# Exploring a minibinder through its replacements

The target is a helix-turn-helix transcriptional regulator from Hyphomicrobiales.

Target sequence: MNDQTPFAAQSTGYGSLNINAAETASYLKLIANERRLMILCLLAAKGEATVSFLSQSISLGQSAMSQHLARLRADNLVDFRKDGQMAFYRIADERVEELLLKLQDIFTG

Starting binder: SELEEIEKRILKRLRFLFGLFIRVIENSSSLSEEEKKQLISIIAEIYAEYAEKLKKVREALKKQ

Predicted structure:
């Protein structure tokens, strides 16, 4: 009897990824919004971008864009660097790009 | 080599543009058709920049 090891939770055997259910669910909630998904895809493709560029590209007001970026930044999915008064946002968590590529493989390939 | 790393990075960016991103845009229920066209045009511009860079990197790789 015994062996409390669910096949997924206690032993992965597959490498260095550190995944747990609560963290994964929180990640997915942040991405489960069409606008935030588009923001992340655009940043992954372009490398970095200003709020103005993102707002124009996705046709979203700068106030609404800033709110989305703030939500993503609060959990360290994006960050920015300053150059003068301009903030250049970029993906800060490498897991985001890996997730996007996995989603691409699932849905397109 | 440094050029090979640059090539890999460019190919990764191009893959994002033609994969999930295009599909998300085309199937969006929250974007108008005009908004979709605008975003696709911006993606085309980004693609053209990376395609030109890729061409230059590959030419440099042939010269070793």
């Amino acid at each position: 009897m015994n062996d409390q090891t669910p096949f997924a939770a206690q032993s992965t055997g597959y490498g260095s990824l550190n995944i747990n259910a609560a963290e994964t669910a929180s990640y997915l909630k942040l991405i489960a919004n069409e606008r935030r998904l588009m923001i992340l895809c655009l940043l992954a493709a372009k490398g970095e971008a200003t709020v103005s560029f993102l707002s124009q590209s996705i046709s979203l007001g700068q106030s609404a864009m800033s709110q989305h970026l703030a939500r993503l930044r609060a959990d360290n999915l994006v960050d920015f660097r300053k150059d003068g008064q301009m903030a250049f946002y970029r993906i800060a968590d490498e897991r985001v790009e890996e997730l996007l590529l996995k989603l691409q493989d699932i849905f397109t390939g | 080599s440094e050029l090979e790393e640059i090539e890999k990075r460019i190919l990764k960016r191009l893959r994002f543009l033609f994969g999930l991103f295009i599909r998300v845009i085309e199937n969006s229920s929250s974007l108008s058709e005009e908004e979709k066209k605008q975003l696709i045009s911006i993606i085309a511009e980004i693609y053209a920049e990376y395609a030109e860079k890729l061409k230059k990197v590959r030419e440099a790789l042939k010269k070793q």

Nothing here rests on measurement; every structure and outcome is a computed prediction.

## R15V+I46W

Problem: Does R15V+I46W reduce the starting binder's predicted affinity?

Solution: Yes, it reduces it. Originally, binder R15 in helix 1 touches target L101, Q104 and D105, while binder I46 in helix 3 meets target K46. The mutant cannot be placed reliably, and either replacement could be responsible.

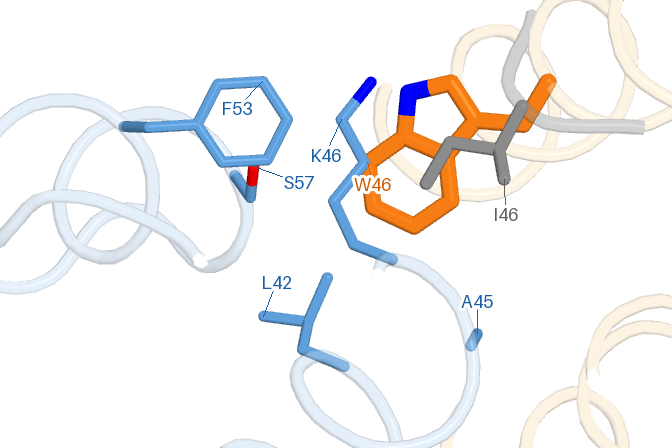
I46W is shown with the old side chain in gray, the new one in orange, and target residues including K46 and F53 in blue. The close-ups each come from a single predicted structure, whose polar contacts are dashed; a bond that most other predictions lack is treated as absent in the text.

## L20T

Problem: In what direction, if any, does L20T move predicted binding?

Solution: Downward. Binder L20 in helix 2 nestles against target C41, L103 and Q104. The mutant's position is uncertain, but a small, polar threonine probably fills this space poorly.

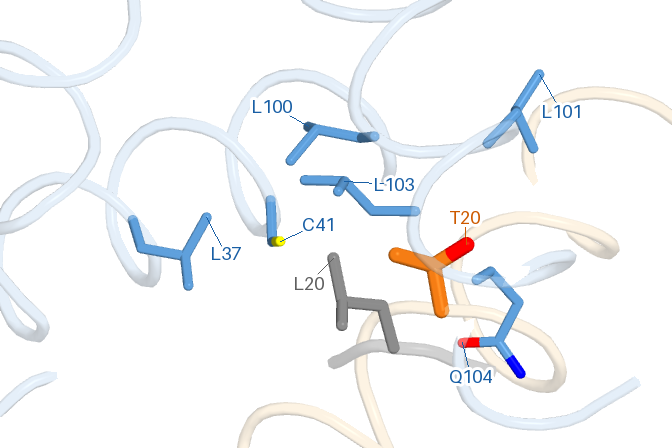
L20T is shown among target C41, L103 and Q104.

## R13Y+S28K

Problem: For predicted binding, is R13Y+S28K an upgrade or a downgrade?

Solution: A large downgrade. Binder R13 in helix 1 rests on target A45, and binder loop residue S28 hydrogen-bonds to target E34. Without a dependable model of the mutant complex, the cause stays unresolved.

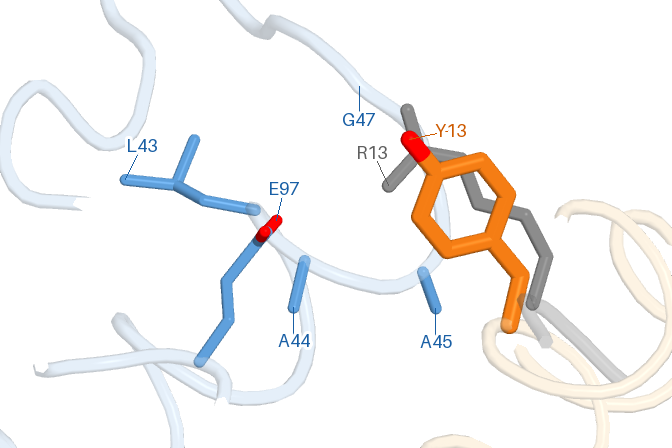
R13Y appears beside target A44, A45 and G47.

## L31Q

Problem: Does L31Q tend to improve or spoil modelled binding?

Solution: It seems to do neither, so the starting binder remains the running best. Leucine in this binder loop leans on target M38, which glutamine only grazes. Binder L20 and F21 also shift contacts, at little apparent cost.

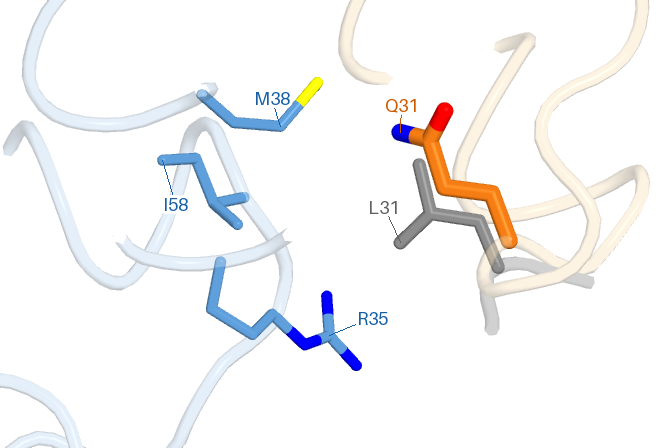
L31Q is drawn with target R35, M38 and I58.

## F16W+F21I

Problem: Does F16W+F21I reduce computed affinity?

Solution: Yes, sharply. Binder F16 in helix 1 lies among target A44, A45, E97, L100 and L101; binder F21 in helix 2 covers target M38, C41 and L42. The mutant has no trustworthy placement, perhaps because one or both patches need phenylalanine's shape.

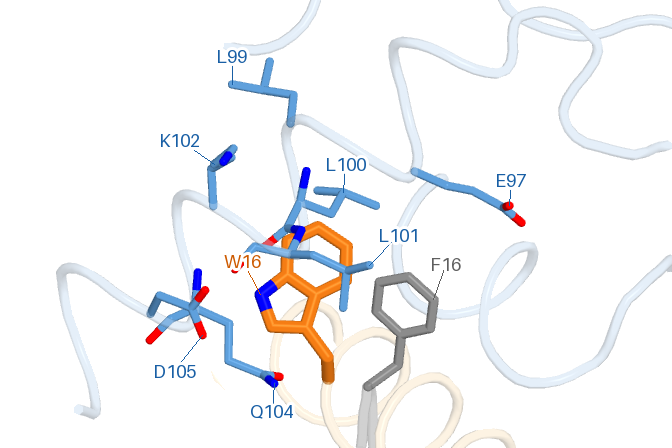
F16W, overlaid on the earlier pose, appears near target L100 and L101.

## R15Q

Problem: Which way, if any, does R15Q move predicted binding?

Solution: It stays about level, and the replacement is not kept. Glutamine still touches target L101 but loses the backbone hydrogen bond with Q104 and the salt bridge to D105, suggesting that the charge is dispensable.

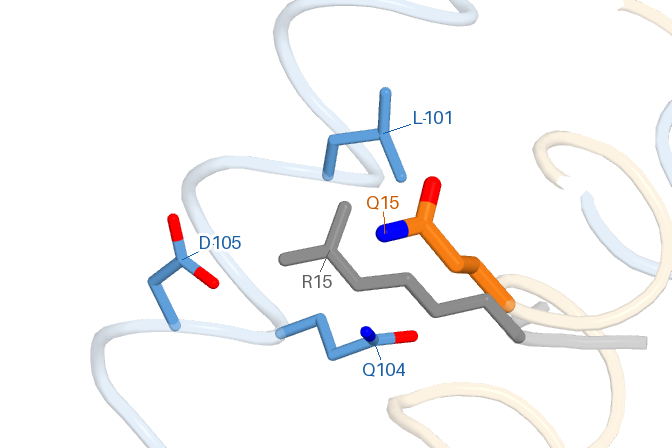
R15Q is shown beside target L101, Q104 and D105.

## R13F+L39N

Problem: Is R13F+L39N an upgrade or a downgrade for modelled binding?

Solution: A steep downgrade. Binder R13 contacts target A45, and binder L39 in helix 3 lies against target S57. Losing charge or nonpolar bulk might matter, but the mutant's geometry is too uncertain to tell.

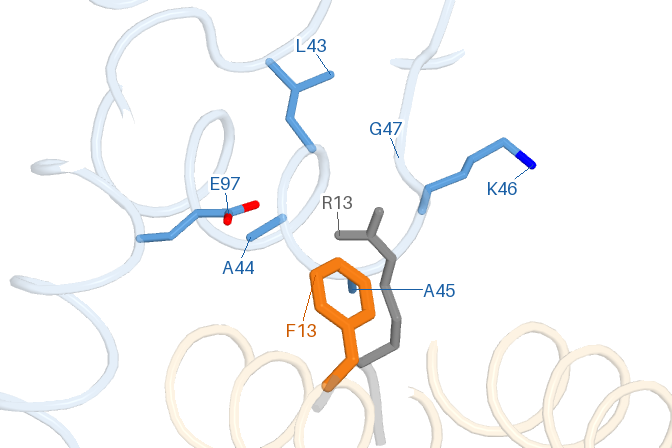
R13F, overlaid on the earlier pose, appears near target A45 and G47.

## S30V

Problem: Would you expect S30V to improve or spoil binding?

Solution: It is predicted to improve it greatly, and this mutant becomes the running best. Serine in this binder loop hydrogen-bonds to target E34. Valine makes a backbone hydrogen bond instead and presses against target E34 and R35, while binder S29 gains hydrogen bonds to E34. Valine's branched side chain plausibly covers the carbon stems of these charged residues and settles the loop.

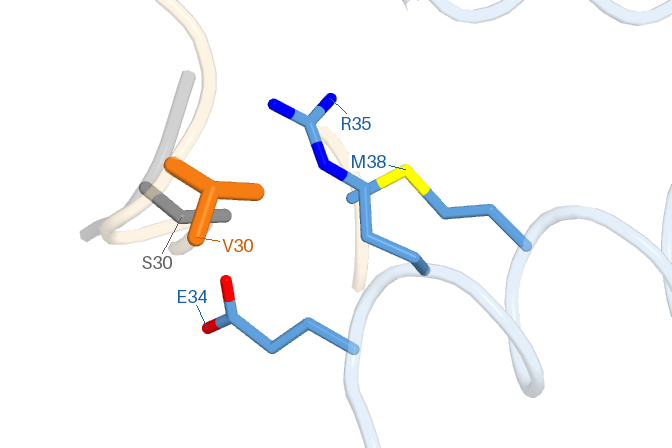
S30V is drawn with target E34, R35 and M38.

## F16Y

Problem: Does F16Y reduce the running best's predicted affinity?

Solution: Yes, it does. Tyrosine retains packing with target A44, A45, L100 and L101 and adds a hydrogen bond to the E97 backbone. Burying a hydroxyl in this largely nonpolar patch may cost more than that bond repays.

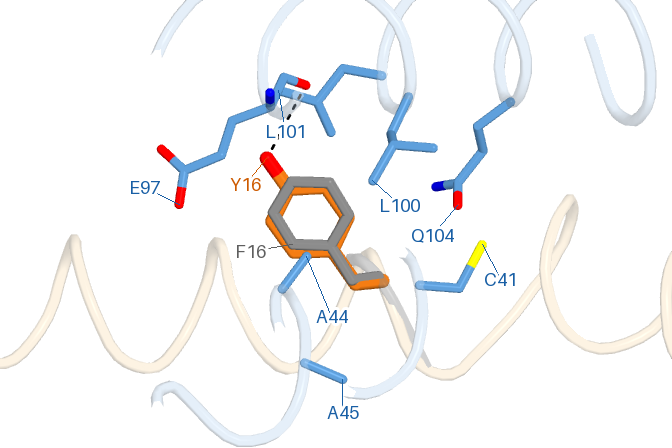
F16Y is shown among target A44, A45, E97 and L100.

## S29R

Problem: In what direction, if any, does S29R move computed binding?

Solution: Far downward. Binder S29 bonds to target E34 through both side chain and backbone. Arginine keeps only the backbone bond, and binder V30 loses its own, suggesting that a small hydroxyl suits this loop better than a long, positive side chain.

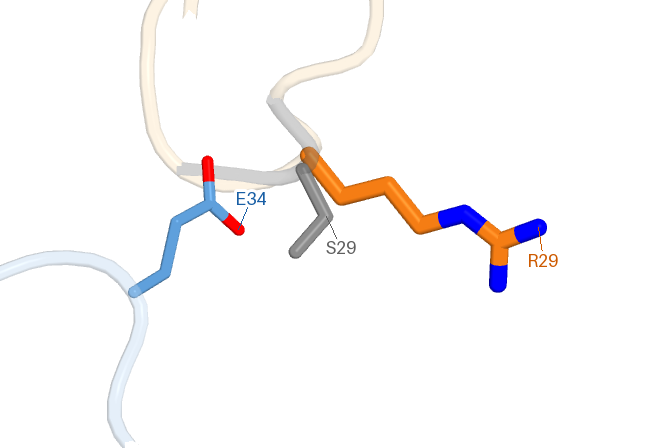
S29R appears beside target E34.

## R15Q+E35Q

Problem: For predicted binding, is R15Q+E35Q an upgrade or a downgrade?

Solution: An upgrade, and both replacements join the running best. Binder Q15 keeps arginine's contacts with target L101 and Q104, and binder Q35 in helix 3 still meets target S59. Binder Y50 gains a hydrogen bond to the target's A45 backbone. The local contacts do not explain the gain, and because R15Q was neutral on a different background, E35Q cannot take sole credit.

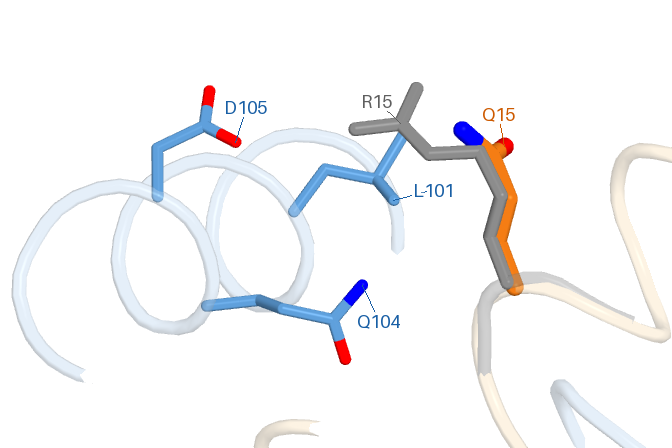
R15Q is drawn with target L101, Q104 and D105.

## R23V

Problem: Does R23V tend to improve or spoil modelled binding?

Solution: Apparently neither, so it is set aside. In binder helix 2, valine preserves arginine's packing against target T108 but loses its hydrogen bond to the F107 backbone. Binder V24 gains contact with target M38, possibly compensating.

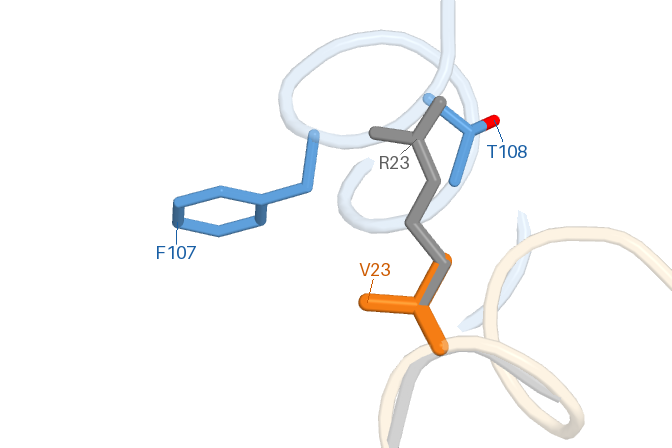
R23V is shown beside target F107 and T108.

## R13V+L39R

Problem: Does R13V+L39R reduce predicted affinity?

Solution: Yes, severely. Binder R13 touches target A45 and G47, and binder L39 meets target S57; the mutant's contacts cannot be established. As with R13F+L39N, the two positions' effects remain entangled.

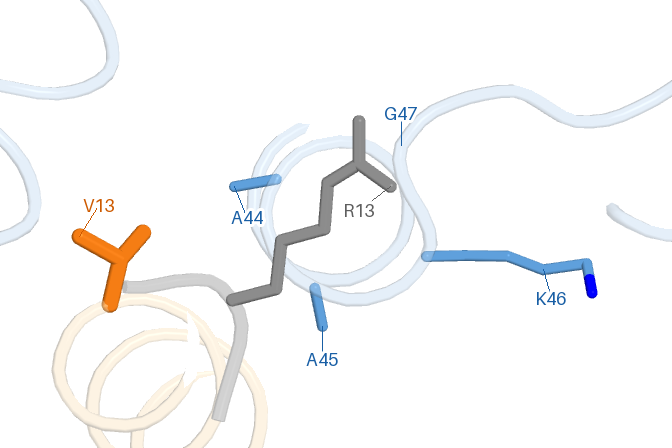
R13V, overlaid on the earlier pose, appears near target A45 and G47.

## F16Q+I46V

Problem: Which way, if any, does F16Q+I46V move computed binding?

Solution: Steeply downward. Binder F16's ring leaves the patch around target A45 and L100, and binder I46, beside target K46, shrinks. Lost nonpolar packing is a plausible cause, though no reliable complex emerges and neither replacement is isolated.

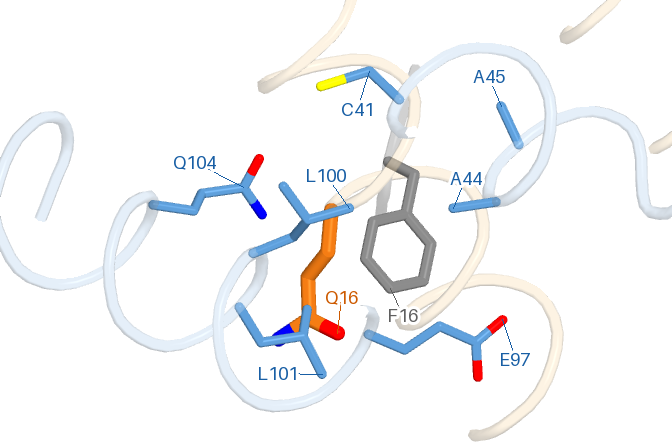
F16Q, overlaid on the earlier pose, appears among target A45, L100 and L101.

## F21Y+V30I

Problem: Is F21Y+V30I an upgrade or a downgrade for predicted binding?

Solution: A major downgrade. Binder I30 keeps valine's packing and also reaches target M38, but binder Y21 loses phenylalanine's steady hold on target M38, C41 and L42. A hydroxyl may fit that nonpolar patch badly, although isoleucine could also contribute.

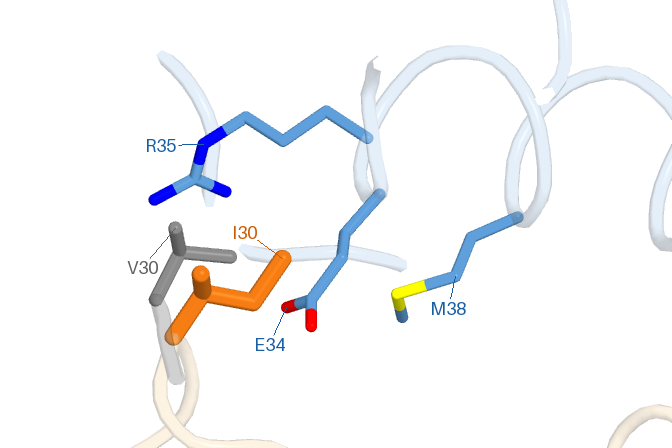
V30I is drawn with target E34, R35 and M38.

## K12R+L14M

Problem: Would you expect K12R+L14M to improve or spoil binding?

Solution: It is predicted to improve it, and both helix 1 replacements enter the running best. Binder R12 keeps lysine's salt bridge to target E97 and adds packing there, perhaps through its broader charged group. Binder position 14 has no lasting target contact before or after, but an indirect contribution remains possible.

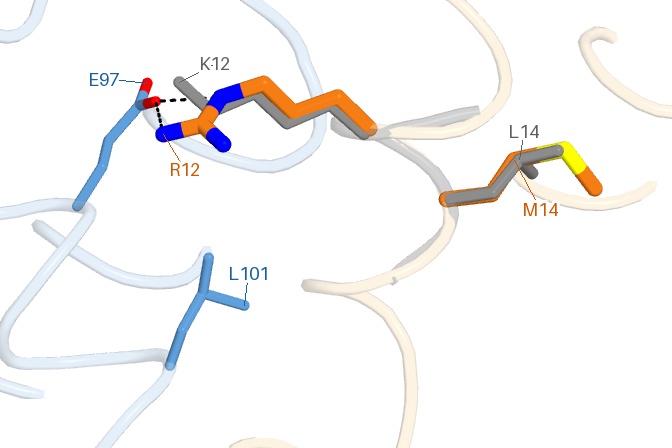
K12R+L14M is shown with target E97 and L101.

## R23S+S29T

Problem: Does R23S+S29T reduce computed affinity?

Solution: No, it leaves it about as is, and the running best stands. Binder T29 preserves serine's hydrogen bonds to target E34, consistent with their shared hydroxyl. Binder S23 lets go of target F107, while binder R12 gains a salt bridge to target E98.

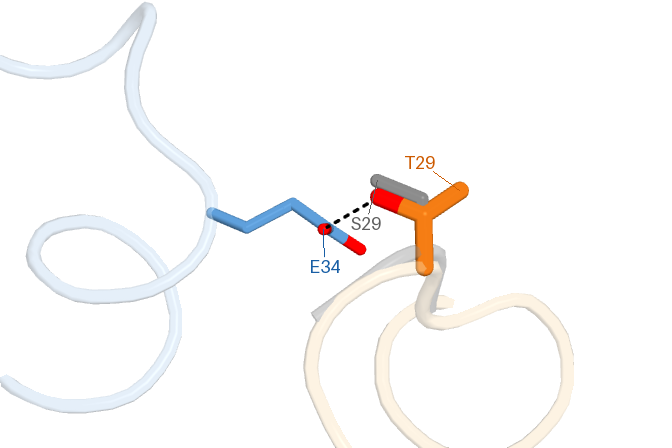
S29T appears beside target E34.

## What the predictions favor

The overall best carries K12R+L14M+R15Q+S30V+E35Q. It has a confidently modelled interface and far better predicted binding than the starting binder.

Final binder: SELEEIEKRILRRMQFLFGLFIRVIENSSVLSEEQKKQLISIIAEIYAEYAEKLKKVREALKKQ

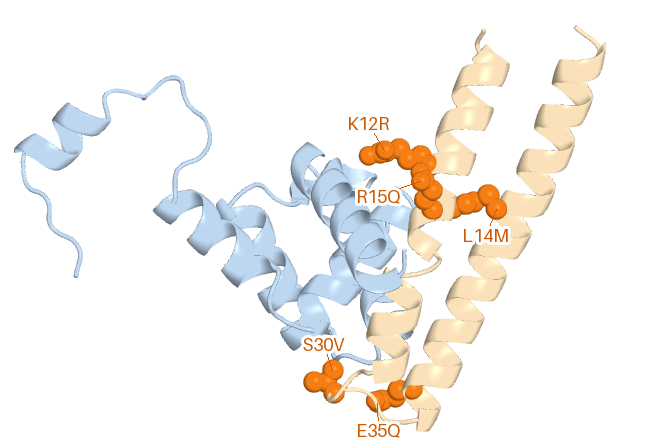
The whole final complex shows the target in pale blue, the binder in pale orange, and side chains that differ from the start as orange spheres.

The predictions favor a nonpolar center of binder F16, L20 and F21, set against the target surface that includes M38, C41, A45 and L100. They disfavor added polarity at binder positions 16 and 20; the evidence at 21 comes only from paired replacements.

Around target E34 and R35, they favor valine at binder position 30 and a small hydroxyl side chain at 29, where arginine fares badly despite its complementary charge.

At the edges, the favored binder places R12 against target E97 and glutamines at its own positions 15 and 35, though these gains come in pairs. Binder positions 23 and 31 tolerate the replacements tried. Keeping binder R13, S28, L39 and I46 is prudent, since every mutant altering them is predicted to bind more weakly, although none is tested alone.